Interviewer: The target is a DUF4047 domain-containing protein from Bacillaceae, or possibly one domain of it. Its site is mostly helical, with many nonpolar side chains and several charged ones.

The target sequence is: MEISRKEKFSAKKKAKKWPKIVLASTLALGVGSTSVFAAKPELANYLYNQIMSFTYKPDIDKALQDEEKSLLKDLSKNISAIFSSAEKELEAEKQKIIKDKKTELRNHYNEEMAEVTKRKAEALNQKKDQMNADAAATTTEIKADITKQIEDELAKNKNSQ

The starting minibinder, which meets it with two helices, is: DDELKEIIEMAIKIAEAFLKFVEYLIKREEKKGDNPEITSDLKFFASYLKQNIRDLKQILKAL

Computed backbone of the complex, before any changes:
Amino acid sequence: MEISRKEKFSAKKKAKKWPKIVLASTLALGVGSTSVFAAKPELANYLYNQIMSFTYKPDIDKALQDEEKSLLKDLSKNISAIFSSAEKELEAEKQKIIKDKKTELRNHYNEEMAEVTKRKAEALNQKKDQMNADAAATTTEIKADITKQIEDELAKNKNSQ
Amino acid sequence: DDELKEIIEMAIKIAEAFLKFVEYLIKREEKKGDNPEITSDLKFFASYLKQNIRDLKQILKAL
Repeated sequence: MEISRKEKFSAKKKAKKWPKIVLASTLALGVGSTSVFAAKPELANYLYNQIMSFTYKPDIDKALQDEEKSLLKDLSKNISAIFSSAEKELEAEKQKIIKDKKTELRNHYNEEMAEVTKRKAEALNQKKDQMNADAAATTTEIKADITKQIEDELAKNKNSQ
Repeated sequence: DDELKEIIEMAIKIAEAFLKFVEYLIKREEKKGDNPEITSDLKFFASYLKQNIRDLKQILKAL
């Protein structure tokens, strides 16, 4: 008894274990459970009532093994902390997941933007080359036209011919 | 780490116990036949718990 009580007091003094149980219960319910219960409040009420009355229903006792009963009794004792404050724990875990995913997306975005920047620089260089080639060709054409106009005028004035 | 593994292992045990409880409730409500909407909701929730347990087990193996 005292060793068992010492272990229970160690669990209390090991306050990290009690937060671990709350966090583990939150993970057991999963991130989506708040959405399910918000969409189906009668399900949430039903489950809450069944869990809270668990120890007073001998037919449920027959259906579960001793370890499962112990785990469900722990859950029922923490139901307010799990359901009413589960939103806080799930929100904290959600923010952690969001931050990790944002970092992952930022890295991917940076990789994509580096490729886009590279392709834009390549396209701009190709366009600059084309513009320079077009300008050179236009200049050549204009010079040739001017030369031809001068030659044509000179030939007209000679009249010879 | 090891602390995260311990938490996930505990979460799996709690979720499996909860699933058994929900499955018992489904069987009980099917026998009564009084509330098919609750029975359907319980089945949906059991399926959700099964997927969450699978996800937790995958995370545990990756650690």

How are swaps judged?

Designer: Each mutant is compared with the working design, the best so far. All structures and effects on binding are computed, not measured.

Interviewer: What do the binder swaps I7M, A11K, E29M and Y48H do?

Designer: They bring a large predicted loss, with no reliable pose. A11 sat against target A24, L27 and A28, a nonpolar patch that probably resists a long, charged lysine, though the other swaps may contribute.

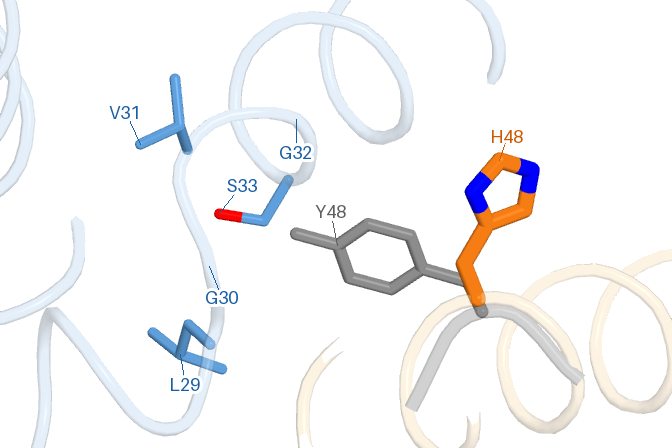
Y48H overlaid on the earlier pose near target L29, G32 and S33, with the old side chain gray, the new orange and target residues blue. The close-ups each come from a single predicted structure, whose polar contacts are dashed; a bond that most other predictions lack is treated as absent in the text.

Interviewer: What about A15G, I38L and Y48V?

Designer: Predicted affinity rises, making this the working design. Y48 hydrogen-bonded to the backbone of target L29, G30, G32 and S33; valine simply rests on G32. L38 still meets target Y46, and G15 only grazes target A28. Binder F45 gains target S33 and V36, so smaller side chains may let it settle closer.

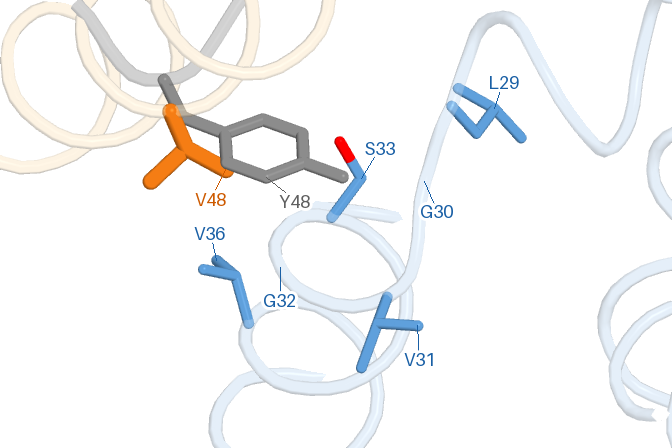
Y48V beside target L29, G30, G32 and S33.

Interviewer: And F18N, K20M and F45Y?

Designer: The modelled interaction gets much weaker, leaving the placement uncertain. Both phenylalanines lay among largely nonpolar target residues, where added polarity is probably costly. Methionine also cannot keep K20's salt bridge to target E68.

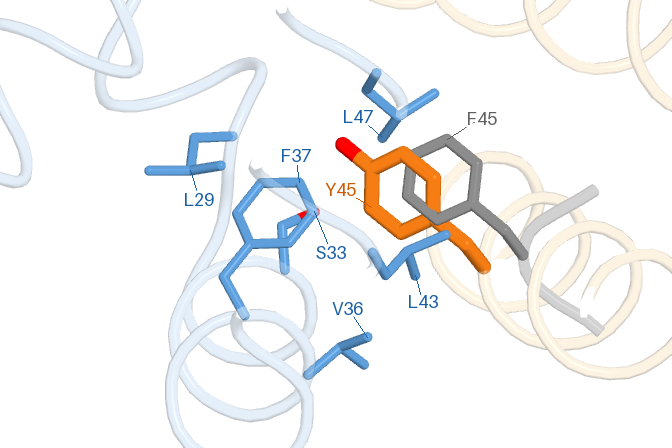
F45Y with target S33, V36, F37 and L47.

Interviewer: How do I14M, R28M, F44E and S47D fare?

Designer: This mutant is a better predicted binder and is carried forward. M14 keeps target A24 and L71, exchanging A28 and L75 for S25. M28 gives up hydrogen bonds to target Y46 and Q50 but removes a positive charge near target K57. E44 trades contact with target V36 for a salt bridge to target K40, while D47 has no steady partner. Better charge matching may explain the gain.

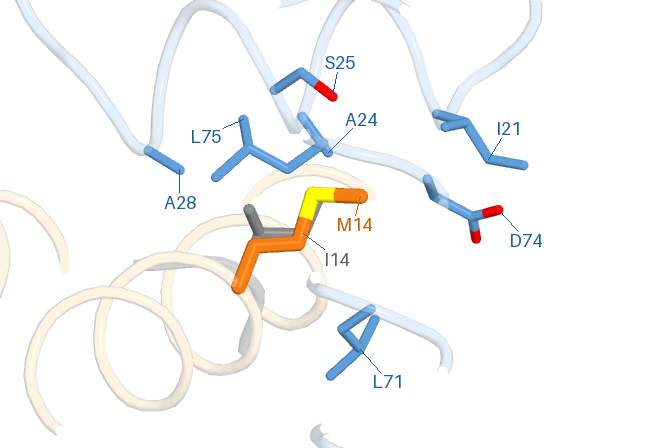
I14M among target A24, S25, A28 and L71.

Interviewer: What happens with A17I and K31R?

Designer: Predicted affinity falls. Position 17 switches from target E68 to L71, while binder M14 loses target L71 and binder F18 loses target L72. Position 31 makes no lasting contact either way, so isoleucine may be disturbing its neighbours.

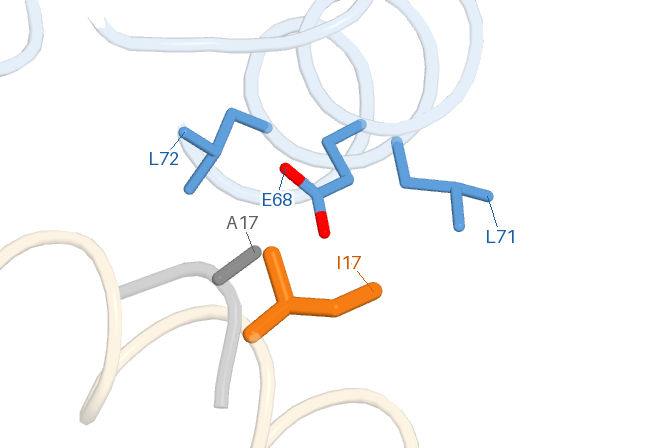
A17I near target E68, L71 and L72.

Interviewer: And A11L, M14Q and L38Y?

Designer: They are predicted to destabilize the complex greatly, and no trustworthy pose emerges. Leucine may overfill A11's space against target A24 and L27, while glutamine brings polarity where M14 touched target L71.

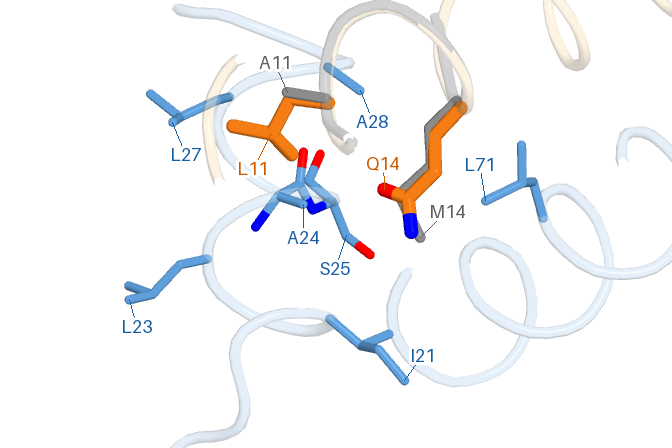
M14Q and A11L overlaid on the earlier pose near target A24, L27 and L71.

Interviewer: What comes of A17M, F18W and E29L?

Designer: A far poorer predicted binder. Tryptophan keeps target L29 and I51 but loses L72 and L75, suggesting the larger ring fits badly. M17 leaves target E68 and merely brushes L75. L29 still touches target Y46, without glutamate's hydrogen bond.

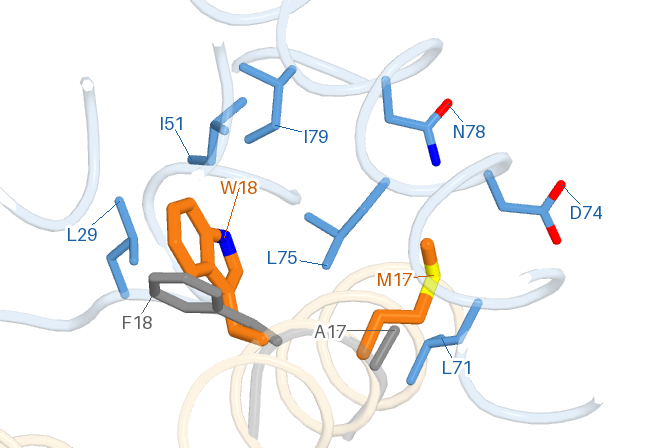
F18W and A17M near target L29, I51 and L75, with the old binder overlaid on the new pose.

Interviewer: How about L25F, L38I and L42F?

Designer: Predicted affinity falls sharply. Positions 38 and 42 keep their partners, and F25 adds target Y46 to Q50, so the contacts don't explain it.

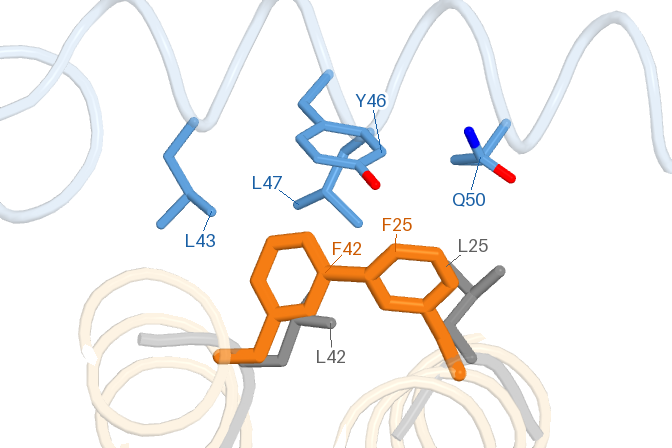
L42F and L25F with target L43, Y46, L47 and Q50.

Interviewer: What if A17I comes with M28R?

Designer: The modelled interaction gets weaker. I17 adds target L71 and L72, and R28 regains hydrogen bonds to target Y46 and Q50, but its charge again lies near target K57. Both A17I mutants lose, hinting that alanine fits better, though neither isolates the swap.

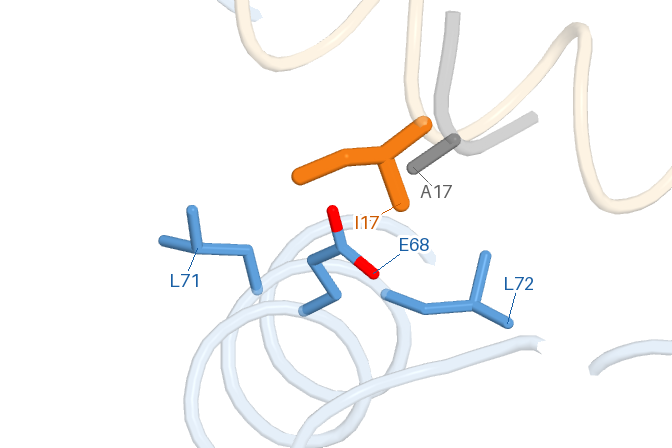
A17I beside target E68, L71 and L72.

Interviewer: And I7Y, M14W, A17V and N52V?

Designer: That is a large predicted loss, without a dependable pose. Valine cannot replace N52's side-chain hydrogen bonds to the backbone of target L27 and A28, and three larger residues may crowd the first helix's contact face.

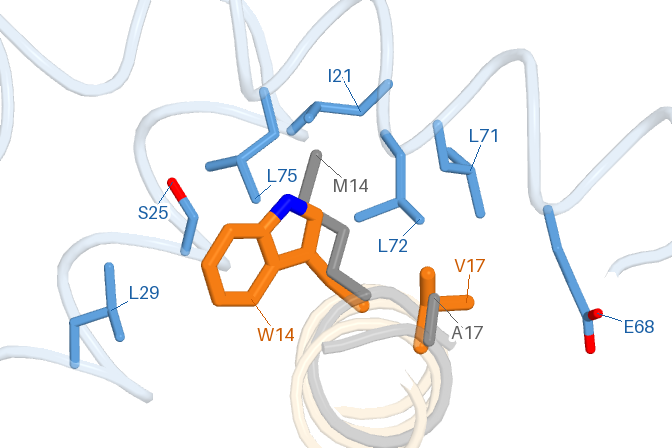
M14W and A17V near target S25, E68 and L71.

Interviewer: What do M14E, F18L and E44R give?

Designer: A poorer predicted binder. E14 hydrogen-bonds to target S25 but loses A24 and L71, and the smaller L18 no longer reaches target L29 or I51. R44 drops the salt bridge to target K40, although binder E37 takes it up. The new polar contacts apparently cannot repay the lost packing.

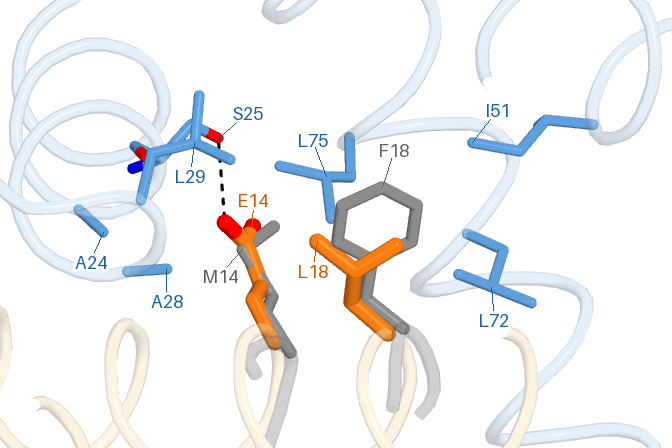
M14E and F18L with target S25, L29, I51 and L72.

Interviewer: Then K13E, V22I, Y24R and D41E?

Designer: The modelled interaction becomes far weaker. Positions 13 and 41 lose their salt bridges to target E67 and K40, respectively, and R24 loses tyrosine's packing against target D59 and I60. I22 meets target L47 more fully, seemingly too little compensation.

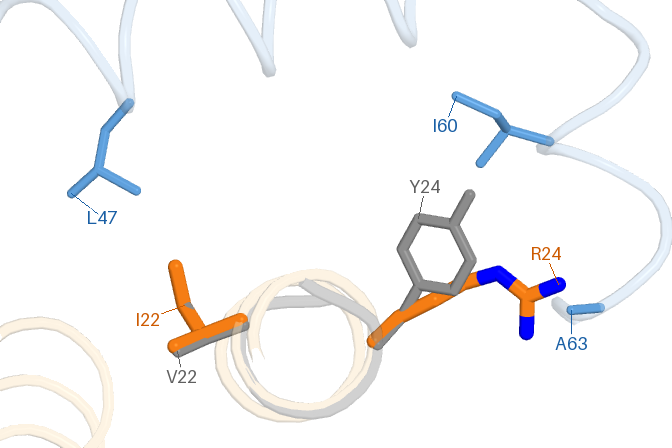
Y24R and V22I near target L47, I60 and A63, with the old binder overlaid on the new pose.

Interviewer: What about A11L, M28Y and L38W?

Designer: Predicted affinity drops steeply, and the binder cannot be placed with confidence. Leucine may again be too big beside target A24 and L27, but two new rings near target Y46 could also interfere.

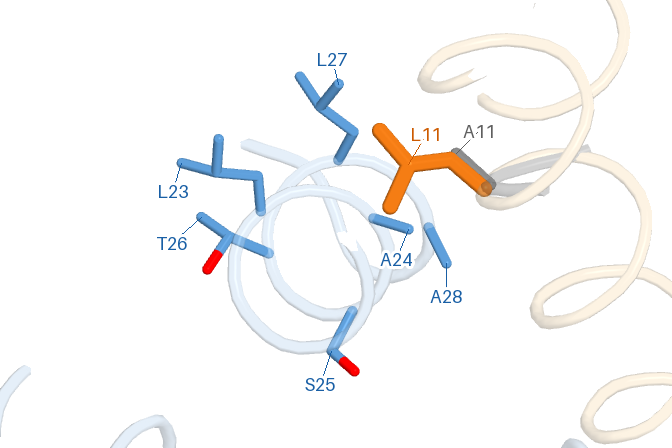
A11L overlaid on the earlier pose beside target A24, L27 and A28.

Interviewer: And I8V with E37K?

Designer: A predicted gain, so both join the working design. Neither position touches the target steadily before or after, and the contacts leave the result unexplained.

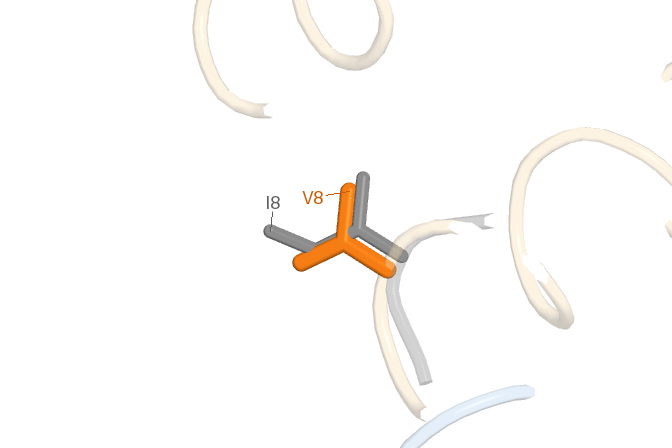
I8V, with no target residue close enough to draw.

Interviewer: How do E3Y, F18Y, E29W and F45K fare?

Designer: They are predicted to destabilize the complex severely, with no clear pose. F45 lay against target V36, F37 and L47, where burying lysine's charge is probably costly. Y18 likewise brings a hydroxyl to a nonpolar pocket.

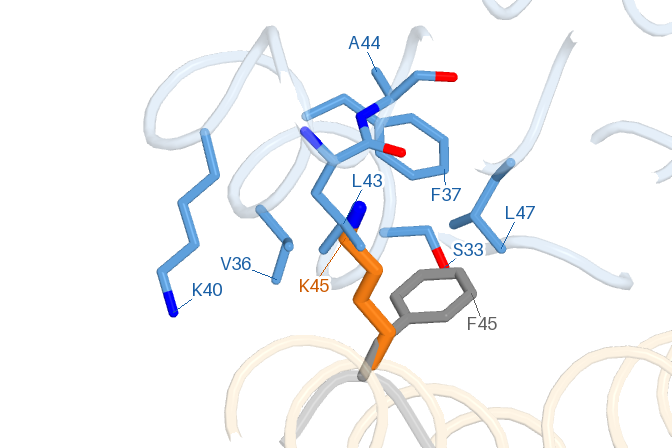
F45K overlaid on the earlier pose among target V36, F37 and L47.

Interviewer: What follows from K20D, D41L, V48F and N52D?

Designer: A much poorer predicted binder, whose placement is unresolved. K20 and D41 paired with target E68 and K40, salt bridges their replacements cannot make. D52 also lacks asparagine's amide for donating hydrogen bonds to the target backbone. Any of these could matter.

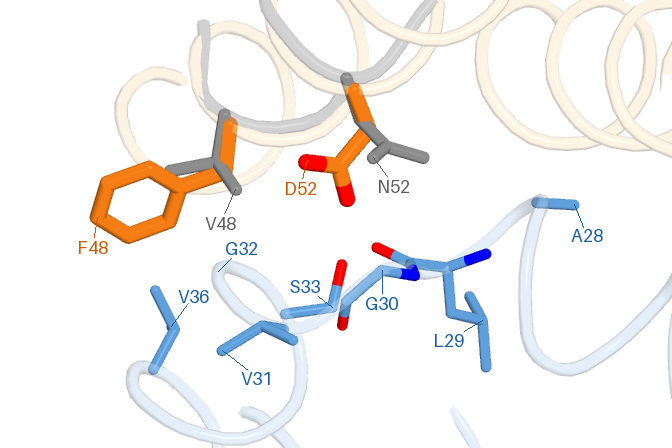
N52D and V48F overlaid on the earlier pose near target A28, G32 and S33.

Interviewer: And K20R, F21V, L49K and L56D?

Designer: The predicted loss is large. F21 spanned target Q50, I51, F54, I60 and L72, whereas valine reaches only L64. R20 preserves the salt bridge to target E68 and K49 hydrogen-bonds to target A28's backbone, but D56 largely loses target L27. Reduced nonpolar packing is a plausible cause.

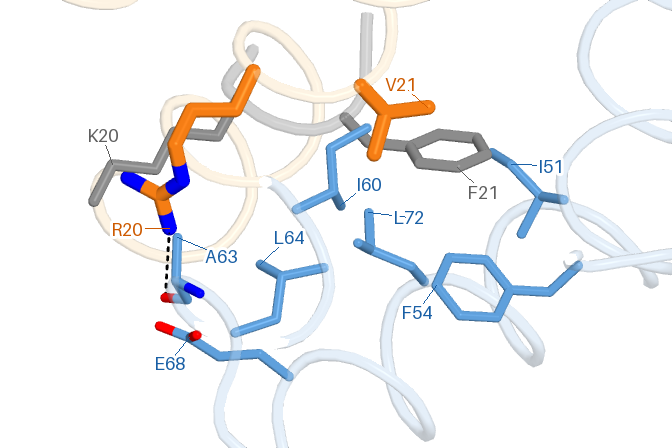
F21V and K20R with target I51, F54, I60, L64 and E68.

Interviewer: Which design is best overall?

Designer: The one carrying I8V, I14M, A15G, R28M, E37K, I38L, F44E, S47D and Y48V. It is a far better predicted binder than the start, with a confidently modelled interface.

Its sequence is: DDELKEIVEMAIKMGEAFLKFVEYLIKMEEKKGDNPKLTSDLKEFADVLKQNIRDLKQILKAL

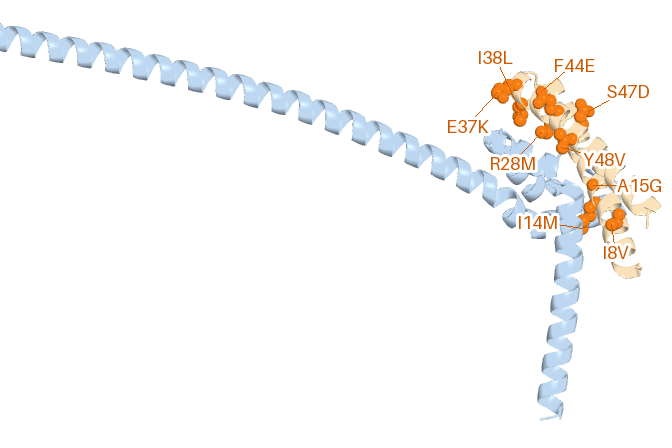
The final complex, with the target pale blue, the binder pale orange and side chains that differ from the start as orange spheres.

Interviewer: What does this target want from a binder?

Designer: The predictions favor a nonpolar core built on binder F18, F21 and F45, supported by M14, Y24, L38, L42 and L56. They favor small side chains at 11, 15, 17 and 48, and an uncharged one at 28. Binder K13 and K20 pair with target E67 and E68, and binder D41 and E44 with target K40. Binder E29 hydrogen-bonds to target Y46, and binder N52 to the target backbone.

Because the swaps come in groups, each preference is an inference. Overall, the predictions favor keeping those polar partners, avoiding polarity or size changes at the three core phenylalanines, and avoiding extra bulk at 11 and 17 or new rings around target Y46.